The target was a DUF5333 domain-containing protein from Rhodobacterales: MRRPIRHIAGAVLATLLGAGAGPAAASQDLPPLTENDHVWNSLLSASVGDAIQRKCPTISPRLFRAFRAAKDLERHALSLGYNPAQIEAFLDSSANKARMKAERDAYLAANGVSKDDPESYCRLGREEIARNTLTGSLLRETR

The starting binder was a nanobody, numbered here sequentially along its chain: DVQLQASGGGSVQAGGSLRLSCVASQNIYGFIVVGWYRQVPGSQRERVALIKGDKIFYAGSVEGRFTISRDNAKNSIYLQMNNLKPEDSAVYYCRAANFFSYWGQGTQVTVSS

The site was largely helical. The binder's CDR3 set Phe99 against target Leu43, Ala46, Ala69 and Ala70, with Phe100 beside it, while CDR1 lay against target Arg54, Ala66 and Phe67. All structures and binding effects described here were computed, not measured. Each design was made from the best one so far, the parent sequence, and compared with it.

## Design 1: G30H and F100M

With G30H in CDR1 and F100M in CDR3, the design scored far below the parent sequence. Binder Gly30 had only grazed target Gln53 and Leu63, whereas Phe100 had packed against target Leu43, Leu91, Asn96, Lys97 and Met100. The variant could not be placed reliably. Losing an aromatic ring from that pocket could have been costly, but the two changes could not be separated here.

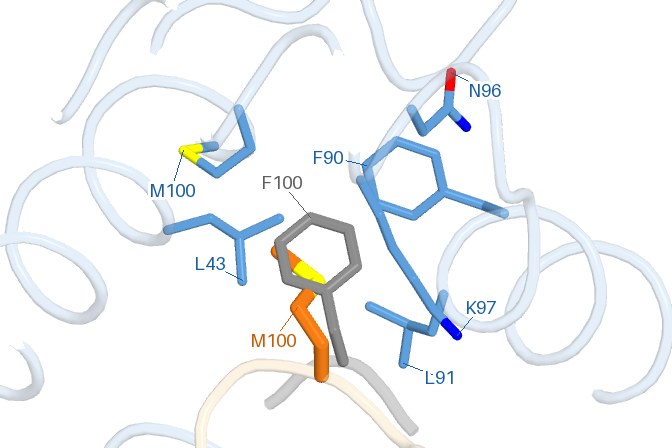
F100M, with the variant laid onto the earlier pose, showing the old side chain in gray, the new in orange and target residues including Leu43, Leu91 and Met100 in blue. Each close-up shows one of several predicted models, with close polar atoms joined by dashes; the description keeps to bonds found in a majority of the models.

## Design 2: D54G and K55R

The CDR2 changes D54G and K55R left computed binding about level. Neither position held a steady contact with the target, before or after. Elsewhere, binder Tyr29 settled against target Pro61, and binder Trp103 lost its hydrogen bond to target Asp92. The parent sequence stayed.

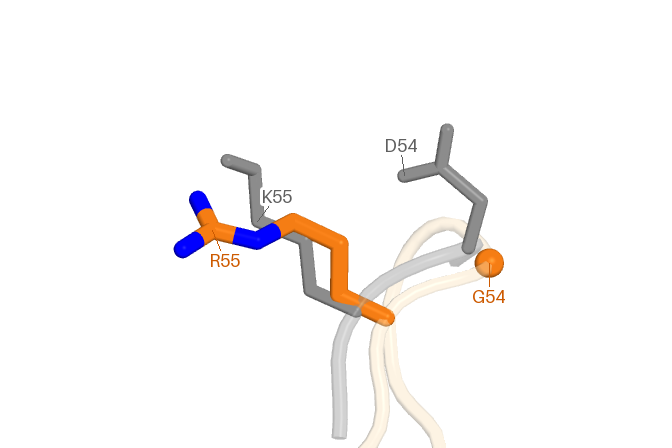
D54G and K55R, with no target residue near enough to draw.

## Design 3: G30H

On its own, G30H came out behind in the prediction. The glycine's light touch on target Gln53 and Leu63 gave way to an uncertain pose. An imidazole may have crowded this edge of the site, or CDR1 may have needed glycine's backbone freedom. The drop was smaller than in design 1, suggesting that F100M had added a cost there.

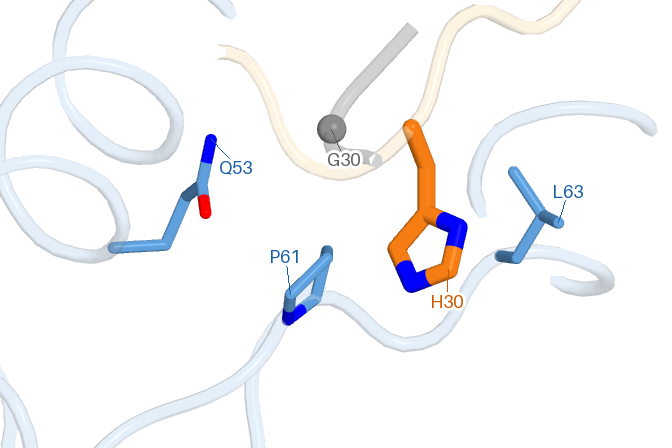
G30H beside target Gln53, Pro61 and Leu63.

## Design 4: F100Y

F100Y sent computed binding sharply down. No dependable pose emerged to replace the phenylalanine's packing among target Leu43, Leu91, Asn96, Lys97 and Met100. Tyrosine adds only a hydroxyl, so I would infer a snug, mostly nonpolar pocket with little room for a longer, polar tip.

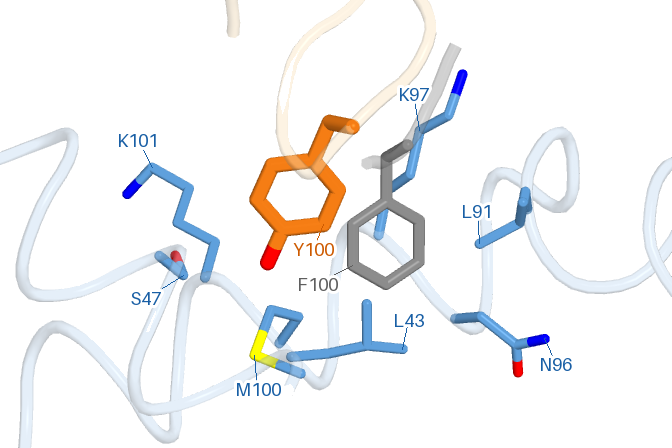
F100Y, with the variant laid onto the earlier pose, among target residues including Leu43, Ser47, Leu91 and Met100.

## Design 5: F31V and F100M

Pairing F31V in CDR1 with F100M gave a design that scored below the parent sequence. Binder Phe31 had packed on target Arg54, and Phe100 had occupied its pocket. With both rings gone, the complex could not be modelled with confidence. Lost packing was a plausible cause, though neither change could be blamed individually.

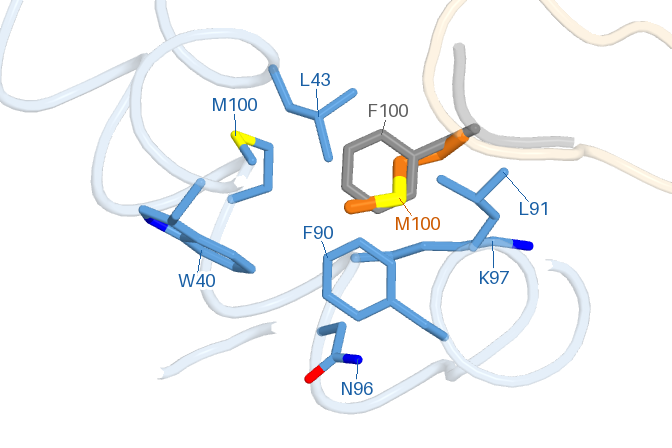
F100M near target Trp40, Leu43, Phe90, Leu91 and Met100.

## Design 6: K52E

Computed binding went up with K52E in CDR2. The lysine had made no lasting contact, but the glutamate packed on target Phe67. Reversing the charge may also have suited the neighbourhood, since target Lys71 lay one helical turn from Phe67. This design became the parent sequence.

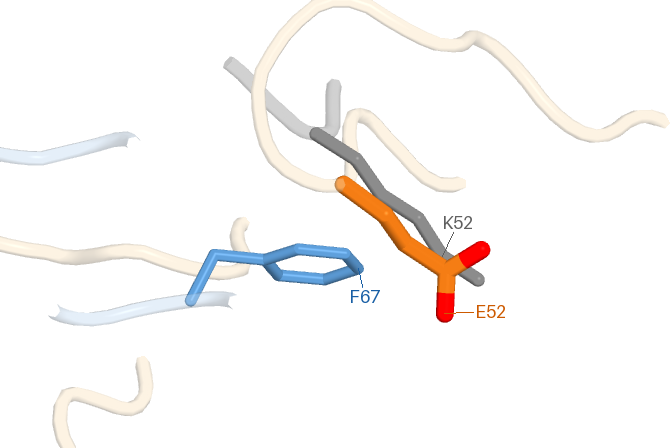
K52E beside target Phe67.

## Design 7: Q26Y

Q26Y, in CDR1, came out behind in the prediction. The tyrosine packed on target Arg54, which the glutamine had only brushed in the parent sequence, but the binder shifted. Its Glu52 gained a salt bridge with target Lys71, while it lost the hydrogen bonds from its Asn27 backbone to target Arg54 and from its Asn98 to target Asp50. The new contacts apparently did not repay those losses.

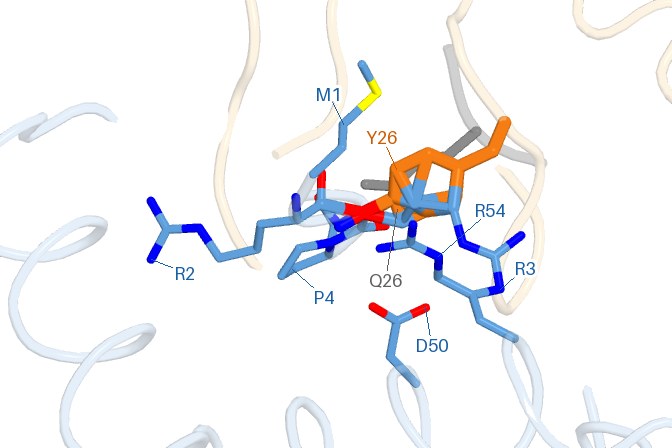
Q26Y, with the old binder laid onto the new pose, near target residues including Asp50 and Arg54.

## Design 8: S101Q

The CDR3 change S101Q lowered computed binding. Binder Ser101 had formed a backbone-to-backbone hydrogen bond with target Leu91 and another backbone hydrogen bond to target Lys97. Glutamine kept the second and packed on target Asp92, but lost the first. A small side chain probably let the two main chains approach more closely.

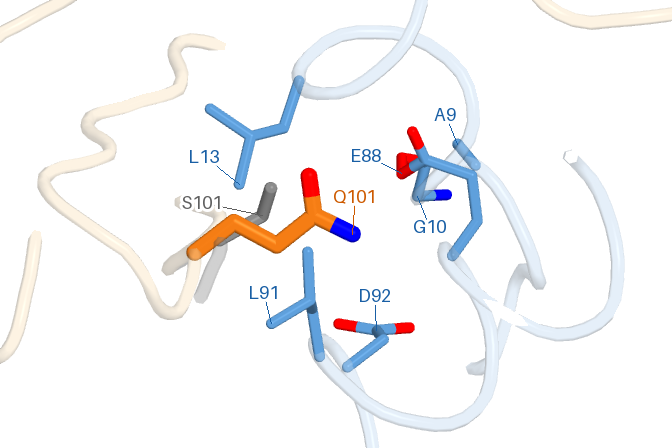
S101Q, with the old binder laid onto the new pose, near target Glu88, Leu91 and Asp92.

## Design 9: Y29F and Y102W

Together, Y29F in CDR1 and Y102W in CDR3 scored far below the parent sequence. Binder position 29 still packed on target Pro61, and position 102 still packed on target Lys97. The contacts therefore did not explain the fall, nor show whether the missing hydroxyl or the larger ring mattered more.

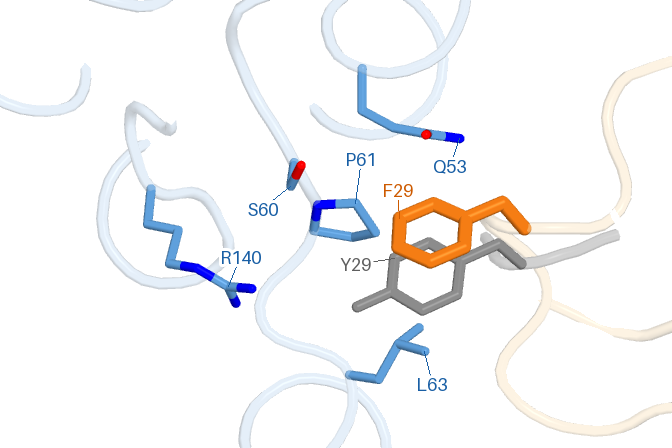
Y29F near target Gln53, Pro61 and Leu63.

## Design 10: I32Y

I32Y, in CDR1, came out ahead in the prediction. The isoleucine had packed on target Ala66 and Phe67, yet the tyrosine only skimmed target Arg54 and Phe67. The benefit seemed indirect: the pose shifted, and neighbouring binder Phe31 gained packing on target Gly49, Asp50 and Pro61. I32Y joined K52E in the parent sequence.

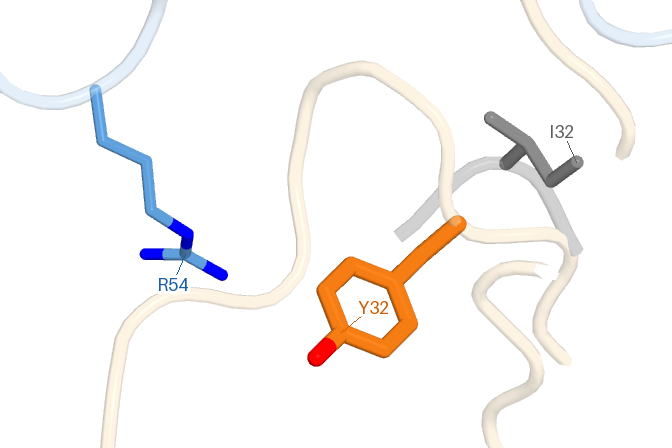
I32Y, with the old binder laid onto the new pose, beside target Arg54.

## Design 11: Y32I and E52D

Computed binding fell steeply when the reversion Y32I was combined with E52D. In the parent sequence, binder Glu52 both packed on target Phe67 and formed a salt bridge with target Lys71; aspartate kept only the bridge. Binder Ile32 returned to Phe67, the pose moved, and Phe31 lost the packing it had just gained. New contacts from binder Asp1 to target Arg104, and from binder Tyr29 to target Pro61 and Leu63, evidently did not compensate.

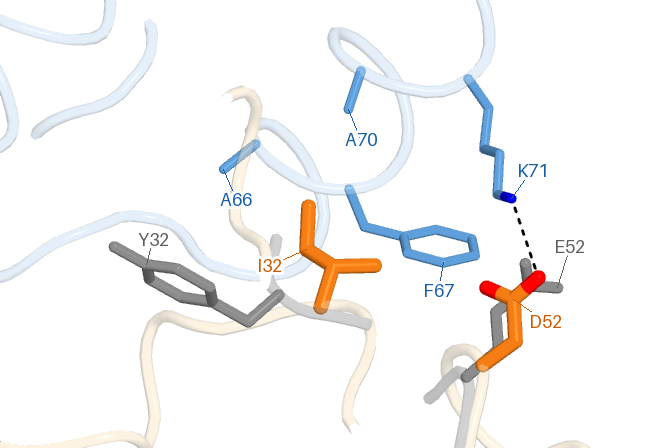
Y32I and E52D, with the old binder laid onto the new pose, near target Ala66, Phe67, Ala70 and Lys71.

## Design 12: Y29K and G30S

The adjacent CDR1 changes Y29K and G30S finished far behind in the prediction. Binder position 29 traded a faint contact with target Gln53 for one with Leu63. Position 30 went from grazing target Pro61, Leu63 and Phe67 to grazing Gln53, Pro61 and Leu63. Such slight contacts explained little, but the binder adopted a different pose, hinting that one or both residues had helped shape the loop.

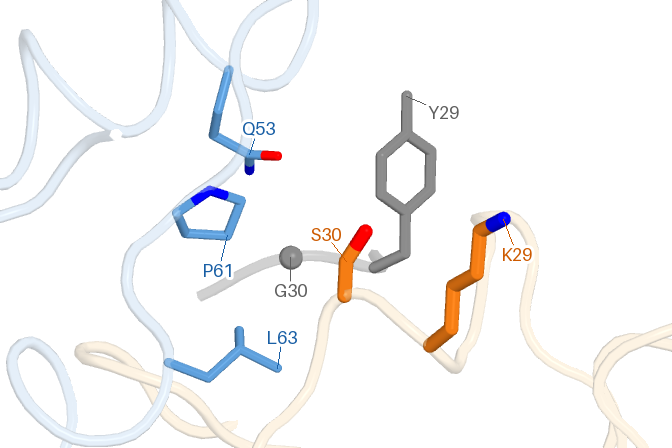
Y29K and G30S near target Gln53, Pro61 and Leu63.

## Design 13: E52D

E52D alone scored far below the parent sequence. Where glutamate had engaged both target Phe67 and Lys71, aspartate yielded no trustworthy pose. The charge was unchanged, so reach probably mattered too: glutamate's extra methylene could lie against the ring while its carboxylate met the lysine. This change may have accounted for much of the loss in design 11.

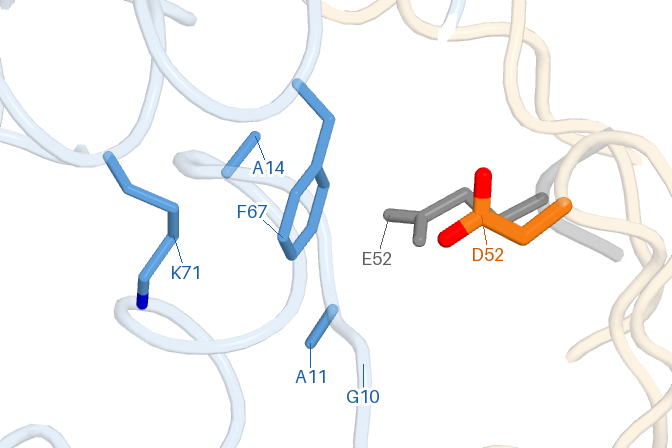
E52D near target residues including Ala11, Phe67 and Lys71.

## Design 14: I56T

I56T, in CDR2, made little difference to computed binding. The pose shifted, but neither isoleucine nor the more polar threonine kept up any contact with the target. The change was not retained.

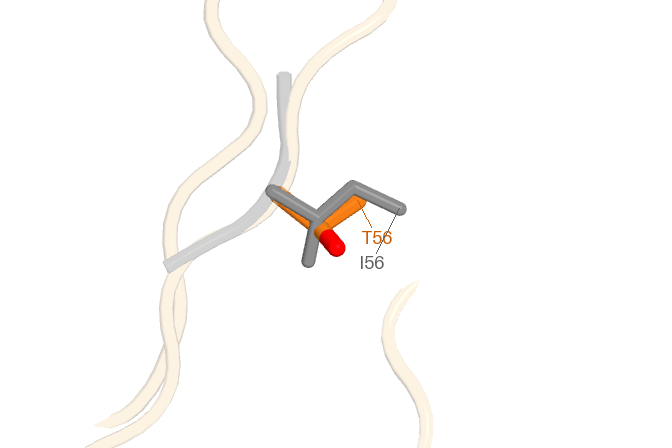
I56T, with no target residue close enough to appear.

## Design 15: N98W

With N98W in CDR3, the design scored about even with the parent sequence. The asparagine's hydrogen bond to target Asp50 was replaced by packing on target Ala46, Asp50, Ala66 and Leu138, plus a hydrogen bond to the Ala66 backbone. As the pose shifted, binder Gln26 picked up target Arg54 and binder Tyr29 picked up target Gln53. However, binder Phe31 left target Gly49 and Asp50, and binder Val33 left target Phe67. Gains and losses appeared to cancel, and Asn98 stayed.

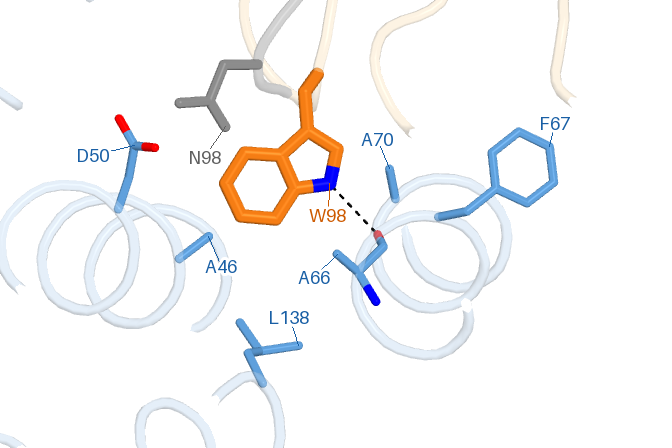
N98W among target Ala46, Asp50, Ala66, Phe67, Ala70 and Leu138.

## Design 16: A97S and F99W

Computed binding rose with the CDR3 pair A97S and F99W. Binder position 97 had no steady target contact as either residue. Trp99 kept the phenylalanine's packing on target Leu43, Ala46, Ala69 and Ala70 and, in a shifted pose, also reached Ser42, Ala66 and Leu73. The small alanines plausibly left room for the broader indole, although an indirect contribution from the serine could not be excluded. Both changes entered the parent sequence.

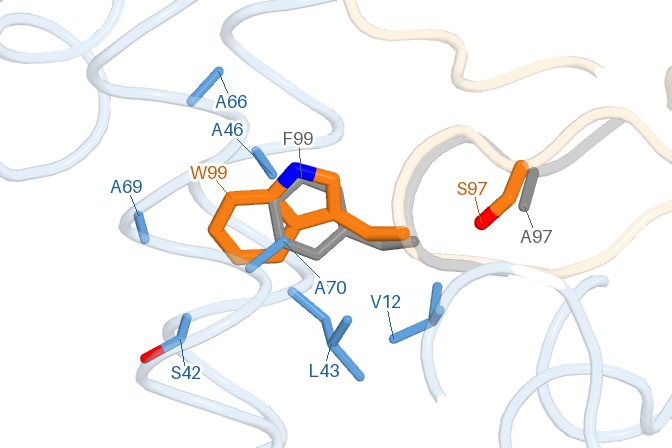
A97S and F99W near target residues including Ser42, Leu43, Ala46, Ala66, Ala69 and Ala70.

## Design 17: D54G

D54G came out essentially tied in the prediction. The pose shifted, but binder position 54 again made no steady contact as aspartate or glycine, consistent with design 2. The parent sequence was kept.

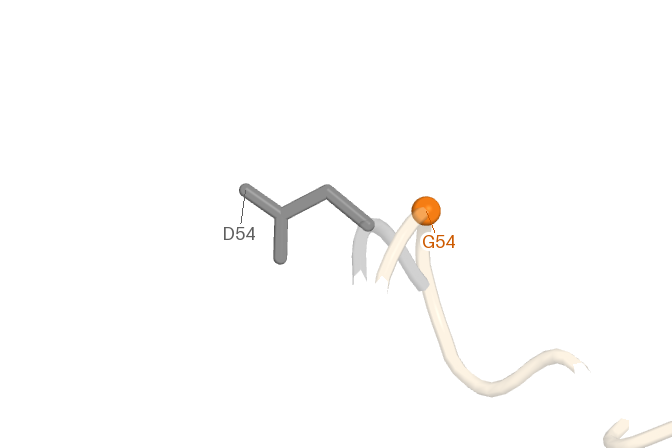
D54G, with no target residue within drawing distance.

## What the predictions favored

The best was design 16, which carried I32Y, K52E, A97S and F99W and scored far above the starting nanobody, with a confidently modelled interface: DVQLQASGGGSVQAGGSLRLSCVASQNIYGFYVVGWYRQVPGSQRERVALIEGDKIFYAGSVEGRFTISRDNAKNSIYLQMNNLKPEDSAVYYCRASNWFSYWGQGTQVTVSS

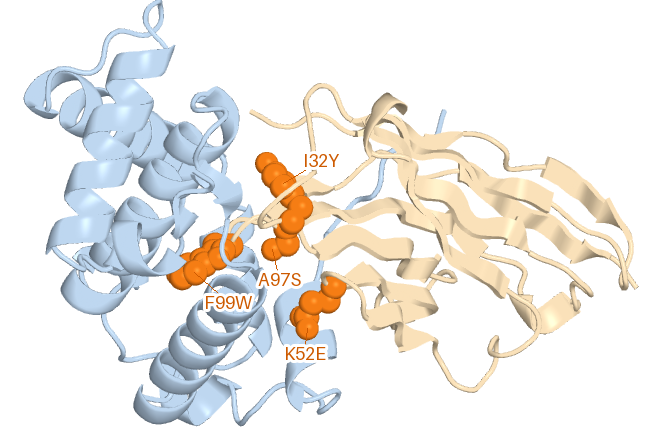
The final complex, with the target in pale blue, the binder in pale orange and the side chains that differ from the start as orange spheres.

The predictions favored an aromatic core in the binder's CDR3: tryptophan at 99, over the alanine-rich patch between target helices, and phenylalanine at 100, among target Leu43, Leu91 and Met100. Next came a small serine at 101, whose backbone bonded to target Leu91 and Lys97. In the final model, binder Arg95, Ser101 and Trp103 also made polar contacts with target Glu88.

In CDR2, they favored glutamate at 52, acidic and long enough to engage target Phe67 and Lys71 together. In CDR1, they favored glycine at 30 and tyrosine at 32, with Phe31 spread across target Gly49, Asp50, Pro61 and Ala66, and the Asn27 backbone bonded to target Arg54.

The single changes to avoid, by these predictions, were tyrosine at binder position 100 and aspartate at 52 above all, followed by tyrosine at 26, histidine at 30 and glutamine at 101. Binder positions 54 to 56 tolerated the changes tried. Extra bulk appeared useful only where it left the neighbouring contacts intact or improved them.